Nanobody design against a thioredoxin-like fold domain-containing protein

Target sequence: MKKIEVLGTGCKKCTVTAEQITTIAKELGTDVEVTKVTDPQIIMQYQVMSTPAVAVNGKLAHSGGIPDRKKIEAILKA

Starting nanobody, numbered sequentially along the chain: QVQLVESGGGLVQVGGSLRLSCVVSGSISDIYYIGWYRQAPGKRREMVADIDSKGNPEYAGSVKGRFTISRDNAKKTSYLQMNNVKPEDTGVYYCRLLTFGDYWGQGTQVTVSS

Folding the sequences together gives this model.
């Protein structure tokens, strides 16, 4: 099971990102736990430049906006 | 590439009705969010209505009860039905799409005349 954190202050983009990851993980048969992280102190620890950002098992994998499908698949494959 | 084409704007009398359409084209799989926003002269662009992937709508308080948003996933189209329009509804209406990116249409002018 991969632990996926979607980092951001709860905007529409962050909600969409979490939904996309959940949907694609089901399509690929990947076992994931997707959590939205809105706490600014936690987000700062990842040193993200802009949100939404995505962390996998505590390590930053993407930042700077809604990831495209290829990026989501790569996140799930790793 | 993703393109959004708004249509249905124009001149409408106070109390009248108008239906806006946003057609989404391009190589996309799923549409996770469609929103309608508007911008009046001298004001910031504001959300009017949006609808999520499950079909759940949200409305700005100023349009609640008068406007209805819908989506047709098979046609990749969103509609904004504007009823009982008021002068403050005048502005450029923009379609916004969240899929694997954040996309905006070119806007369609709505002018409410007395």

Every structure described here, and every gain, loss or lack of change in binding, was computed rather than measured.

1. The first mutant carried p.Tyr32Lys in the nanobody's CDR1, where the tyrosine lay against the target's helical residues Val16, Glu19 and Gln20. It was a much poorer predicted binder than the starting design, which remained the current lead. No reliable binding mode emerged. Lysine might have paired with Glu19, but its thin, charged side chain was probably a poor substitute for a broad ring over Val16.

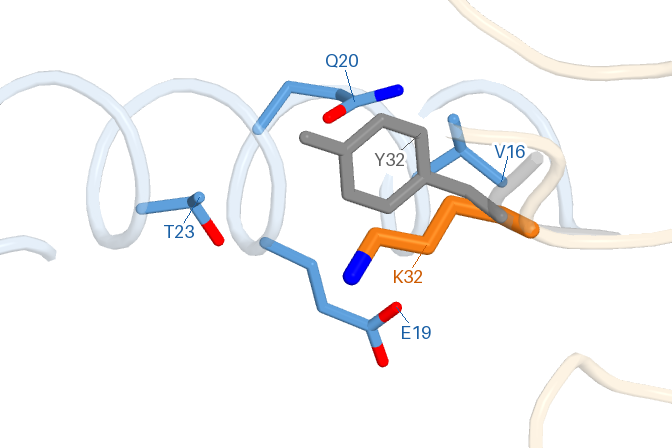
The change p.Tyr32Lys near target Val16, Glu19, Gln20 and Thr23, with the old side chain gray, the new one orange and target residues blue. Here and below, any dashes link polar atoms that lie close in one sampled model; the description keeps to bonds found in a majority of the models.

2. In CDR3, p.Thr99Tyr replaced a threonine whose backbone hydrogen-bonded to target Gln20. Predicted binding was improved, and this mutant became the current lead. Tyr99 only grazed Gln20, while the neighbouring Phe100 now made a backbone hydrogen bond to it, and the nanobody's Tyr32 lost its packing. The gain may therefore have come from a resettled loop, since the new ring added little direct contact.

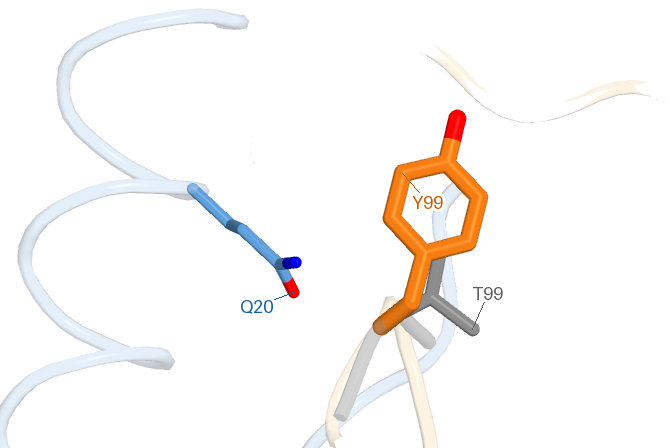
The change p.Thr99Tyr beside target Gln20.

3. This mutant combined p.Asp50Gln in CDR2 with p.Phe100Asn in CDR3. Asp50 had packed against target Lys12 and formed a salt bridge with it. Phe100, besides its backbone bond, had nestled among target Gln20, Ile24, Asp68, Arg69 and Ile72. Predicted binding was greatly reduced, and the nanobody could not be placed with confidence. Losing either a charge pair or a large nonpolar contact could have been costly, and the two effects could not be separated.

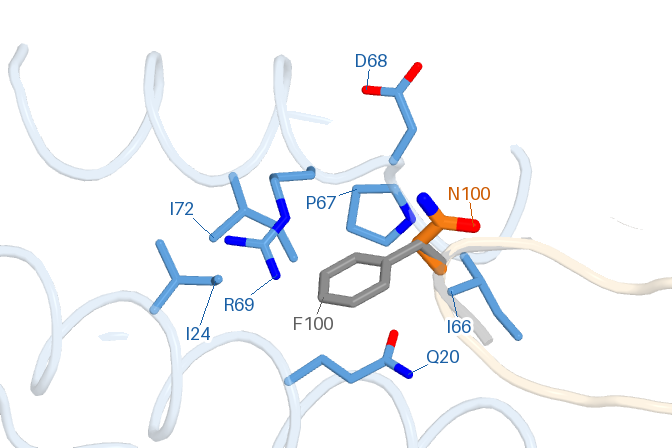
The change p.Phe100Asn, laid onto the earlier design's pose, near target Gln20, Ile24, Asp68, Arg69 and Ile72.

4. Next, p.Tyr99Gly removed the CDR3 side chain that lightly touched target Gln20. The result was a far poorer predicted binder. Gly99 skimmed target Val16, Gln20 and Ile66, the nanobody's Ile31 gained contacts with Glu19 and Gln20, and its Leu98 came off Val16. Glycine allows much more backbone freedom than threonine or tyrosine, so it may have loosened the loop.

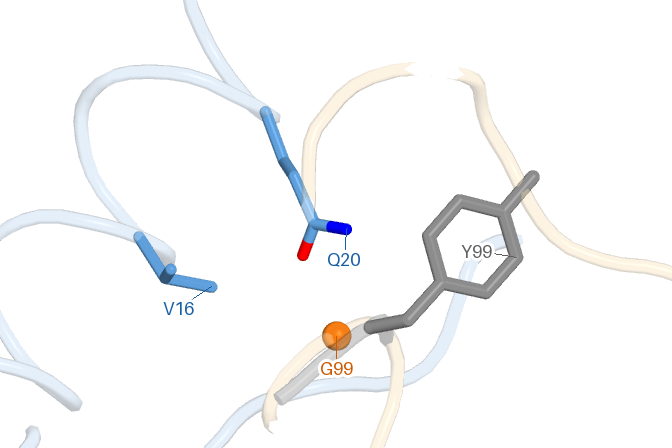
The change p.Tyr99Gly with target Val16 and Gln20.

5. With p.Phe100Met, a flexible chain replaced the ring that sat among target Gln20, Ile24, Asp68, Arg69 and Ile72. Predicted binding was reduced. Met100 kept four of those partners but lost Ile72 and the backbone bond to Gln20, while the nanobody's Ile31 and Tyr99 picked up contacts with Gln20. Methionine is suitably nonpolar, but its flexibility may have made it costlier to hold in place.

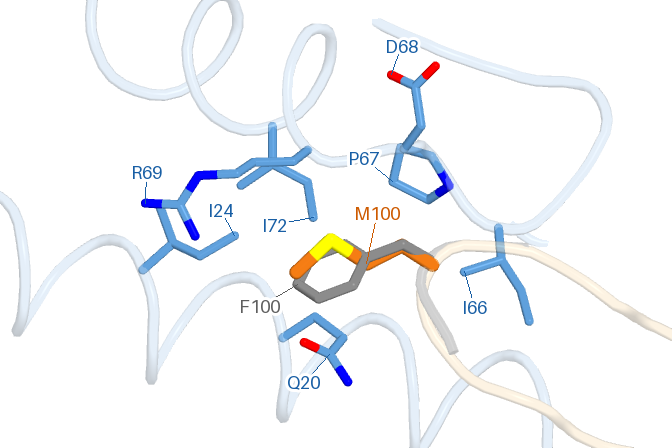
The change p.Phe100Met among target Gln20, Ile24, Asp68, Arg69 and Ile72.

6. The change p.Gly101Tyr added a ring at a CDR3 position that had only brushed Ile66, in a target loop. This mutant was a much poorer predicted binder, with no dependable docking arrangement. There may have been no room for the ring, or CDR3 may have needed a backbone shape that glycine adopts most easily.

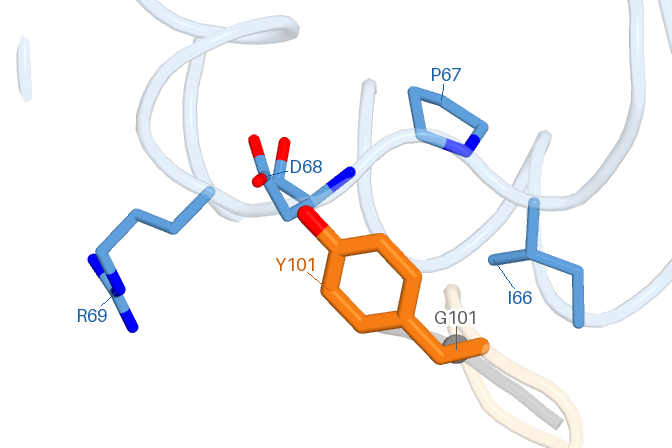
The change p.Gly101Tyr, laid onto the earlier design's pose, near target Ile66, Pro67, Asp68 and Arg69.

7. In p.Phe100Val, a small nonpolar residue took the place of the ring that reached from target Gln20 to Ile24 and Ile72. Predicted binding was sharply reduced, and the model settled on no trustworthy complex. Hydrophobicity alone was apparently insufficient. Valine is short and branches at the beta carbon, right beside the backbone, so it probably could not extend into the site.

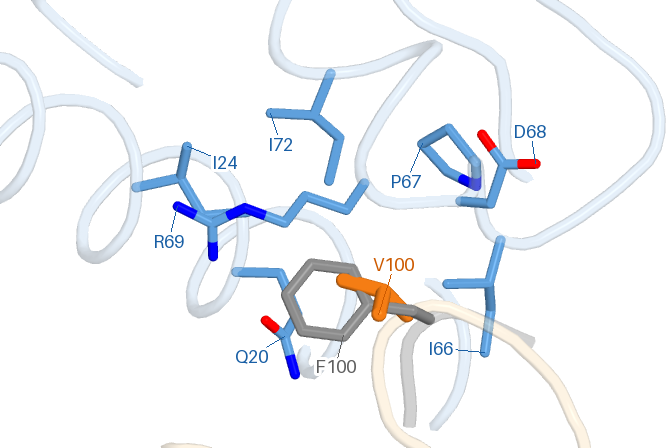
The change p.Phe100Val near target Gln20, Ile24, Asp68, Arg69 and Ile72.

8. Another mutant, p.Phe100Leu, altered the same ring and its contacts with target Gln20, Ile24, Asp68, Arg69 and Ile72. Predicted binding was essentially unchanged, and the current lead was kept. Leu100 packed against Gln20, Asp68 and Arg69, and the backbone bond to Gln20 now came from the nanobody's Ile31. Leucine gave up both target isoleucines without evident cost, so the loss of Ile72 could hardly explain the methionine result. Leucine and phenylalanine both branch at the gamma carbon, and that shared shape may have mattered more than aromaticity.

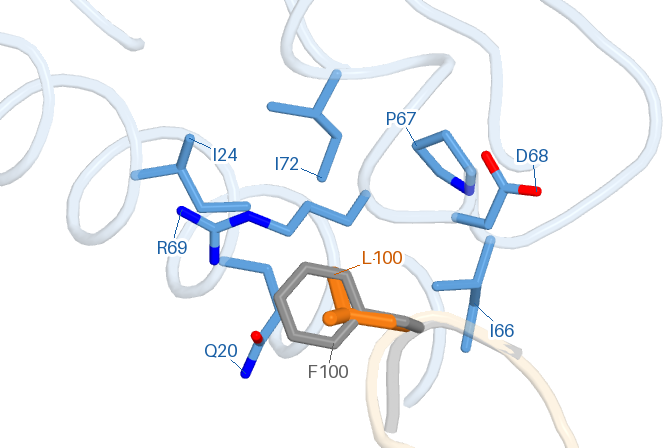
The change p.Phe100Leu among target Gln20, Ile24, Asp68, Arg69 and Ile72.

9. Two adjacent CDR3 changes, p.Phe100Ile and p.Gly101Met, replaced the ring in the site around target Gln20 and Arg69 and the glycine that skirted Ile66. Together they made a far poorer predicted binder, whose position on the target was uncertain. Beta branching at 100 and added bulk at 101 were both plausible causes, but this mutant could not distinguish them.

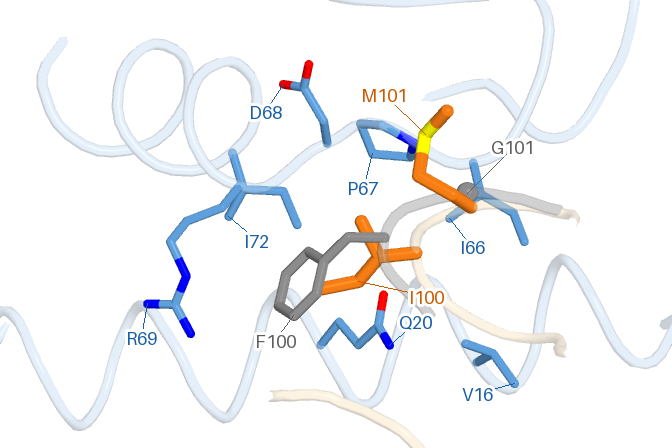
The changes p.Phe100Ile and p.Gly101Met, laid onto the earlier design's pose, near target Val16, Gln20, Ile66, Arg69 and Ile72.

10. Here p.Ser53Asn in CDR2 accompanied p.Phe100His. Ser53 had hydrogen-bonded to target Glu19, and Phe100 had filled the site lined by Gln20, Ile24, Asp68, Arg69 and Ile72. Predicted binding was greatly reduced. Asn53 scarcely reached Glu19, whereas His100 packed against Gln20, Asp68 and Arg69 and hydrogen-bonded to Gln20 and the backbone of Pro67. The nanobody's Ile31 gained contacts with Glu19 and Gln20, and its Leu98 left Val16. The new bonds may not have repaid the burial of a polar ring, although the lost serine bond could also have been responsible.

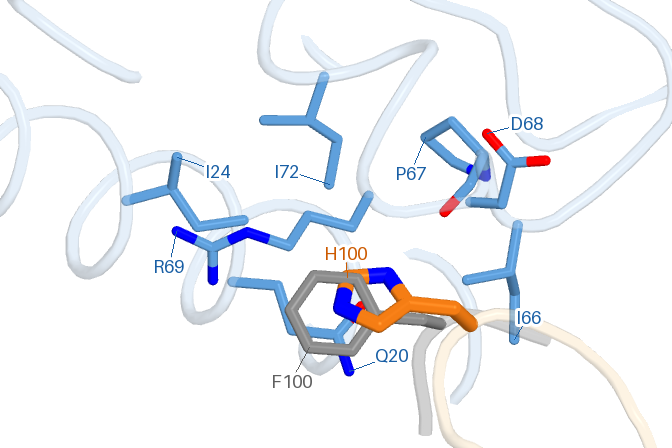
The change p.Phe100His near target Gln20, Pro67, Asp68 and Arg69.

11. The change p.Gly101Trp put the largest side chain where glycine had made faint contact with target Ile66. It gave a much poorer predicted binder and no credible bound structure. As with tyrosine, crowding or a distorted CDR3 turn was the likely cause.

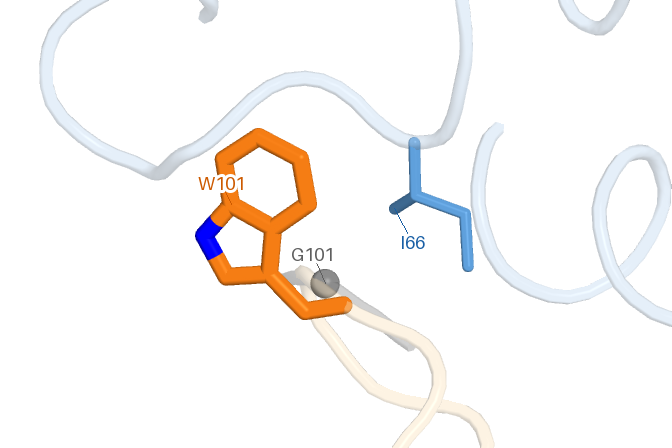
The change p.Gly101Trp beside target Ile66.

12. In CDR1, p.Ile31His replaced an isoleucine that rested on target Thr23. Predicted binding was reduced. His31 lost that packing and made a backbone hydrogen bond to Gln20, while the nanobody's Tyr33 gained contact with Val16. A more polar side chain may have suited this position less well, though the contacts offered no clear explanation.

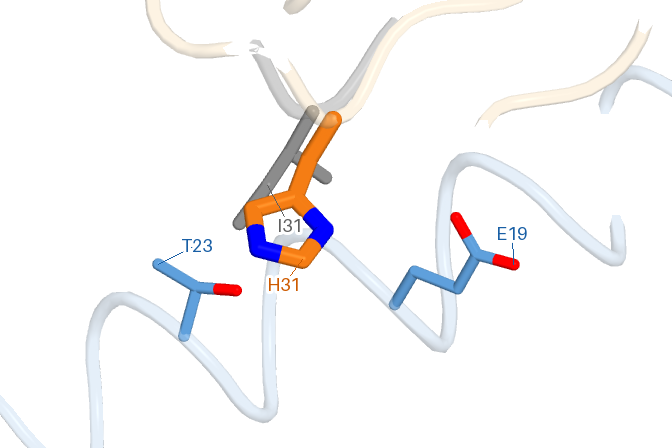
The change p.Ile31His with target Glu19 and Thr23.

13. This mutant paired p.Ile31Leu with p.Leu98Tyr. Ile31 had leaned on target Thr23, and Leu98 in CDR3 had packed against Lys12, Lys13, Val16 and Ile66. It was a better predicted binder and became the current lead, retaining Tyr99. Leu31 made no lasting target contact, Tyr98 kept all of leucine's partners, and the nanobody's Tyr32 regained its packing on Val16, Glu19 and Gln20. A tyrosine ring could cover more of the nonpolar lysine stems, and Leu31 could have let CDR1 resettle, but neither change was tested alone.

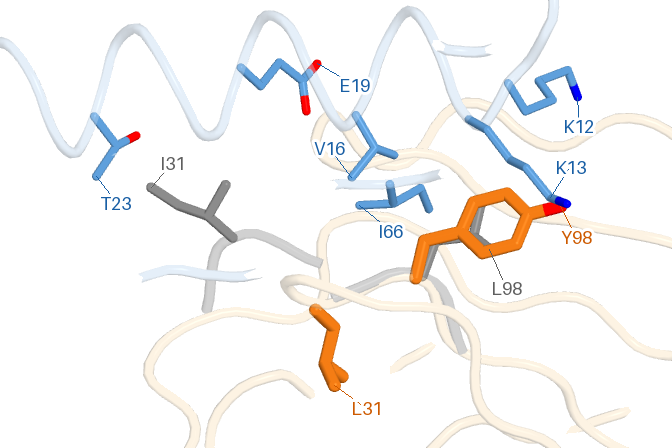
The changes p.Leu98Tyr and p.Ile31Leu with target Lys12, Lys13, Val16, Glu19, Thr23 and Ile66.

14. In the new lead, Phe100 still touched target Gln20, Ile24, Asp68, Arg69 and Ile72, and p.Phe100Thr exchanged it for a small polar residue. Predicted binding was severely reduced, leaving no well-defined complex. Threonine shares valine's short, beta-branched shape and adds a hydroxyl, so it probably left the site unfilled.

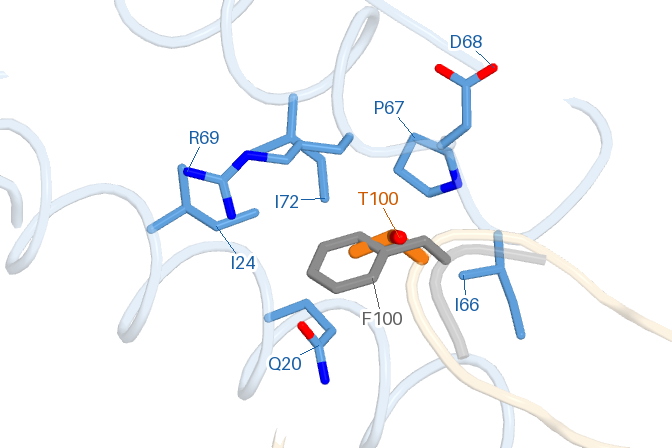
The change p.Phe100Thr near target Gln20, Ile24, Asp68, Arg69 and Ile72.

15. The change p.Asp30Lys reversed the charge of a CDR1 residue that had no stable target contact in the current lead. Predicted binding was improved, and the mutant was carried forward as the current lead. Lys30 made no stable contact either, so direct interactions did not explain the gain. In the starting design, however, Asp30 had lain close to target Glu27, which suggested that the reversal relieved a longer-range repulsion.

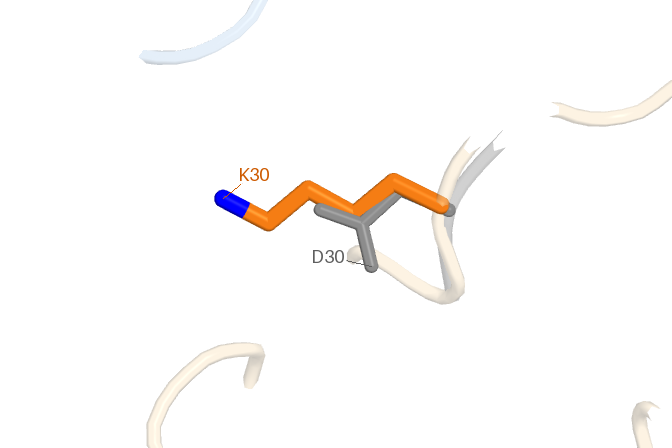
The change p.Asp30Lys, with no target residue close enough to be drawn.

16. This time p.Phe100Ile was made alone, replacing the ring held among target Gln20, Ile24, Asp68, Arg69 and Ile72. The mutant was a far poorer predicted binder and could not be docked convincingly. Isoleucine has the same atoms as the tolerated leucine but branches at the beta carbon, like valine and threonine, which pointed to shape as the problem. This change might also have been enough to account for mutant 9.

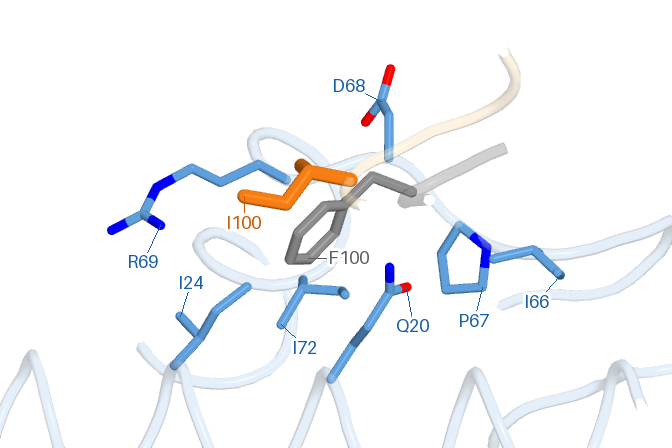
The change p.Phe100Ile near target Gln20, Ile24, Asp68, Arg69 and Ile72.

17. In CDR2, p.Asp50Tyr replaced the aspartate that packed against target Lys12 and formed a salt bridge with it. Predicted binding was reduced, and the current lead stood. Tyr50 still packed against Lys12 and hydrogen-bonded to it, but the nanobody's Glu58 also lost its salt bridge to that lysine. One neutral hydrogen bond was probably poor compensation for two charge pairs.

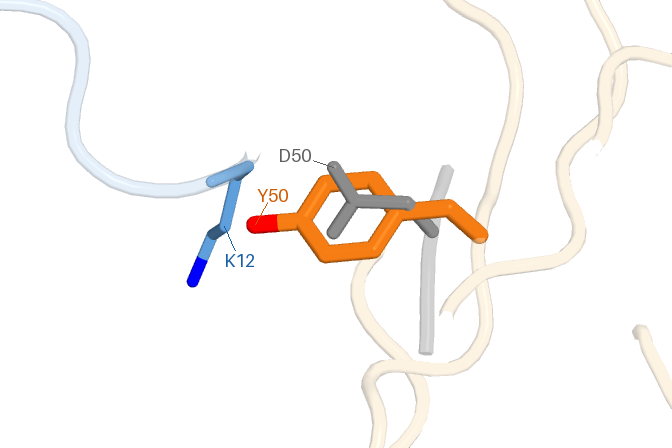
The change p.Asp50Tyr beside target Lys12.

The best design overall was mutant 15, which carried p.Asp30Lys, p.Ile31Leu, p.Leu98Tyr and p.Thr99Tyr. It was a far better predicted binder than the starting nanobody, and its interface was modelled with confidence.

Final sequence: QVQLVESGGGLVQVGGSLRLSCVVSGSISKLYYIGWYRQAPGKRREMVADIDSKGNPEYAGSVKGRFTISRDNAKKTSYLQMNNVKPEDTGVYYCRLYYFGDYWGQGTQVTVSS

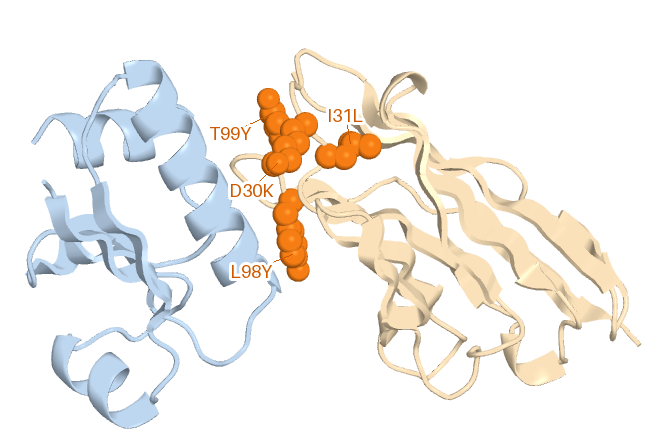
The whole final complex, with the target pale blue, the nanobody pale orange and the side chains that differ from the start as orange spheres.

The predictions favored a binder that met the target's lysines with acids and covered the neighbouring helical surface with rings. Target Lys12 paired with the nanobody's Asp50 and Glu58 and packed against its Tyr33, while target Lys13 paired with Asp102, despite the like charge of the nanobody's nearby Arg96. The binder's Tyr98 covered both lysines, Val16 and Ile66, its Tyr32 covered Val16, Glu19 and Gln20, and its Ser53 hydrogen-bonded to Glu19. Of these binder residues, only Tyr32 and Asp50 were changed in isolation.

At binder position 100, the target site around Gln20, Asp68 and Arg69 favored a sizeable nonpolar side chain without beta branching: phenylalanine or leucine, with methionine behind them. The predictions also favored glycine at 101, tyrosine at 99 and lysine over aspartate at 30, although none of these made substantial contact. They argued against short or beta-branched residues at 100, bulky rings at 101, glycine at 99, lysine at 32, histidine at 31 and giving up the acid at 50.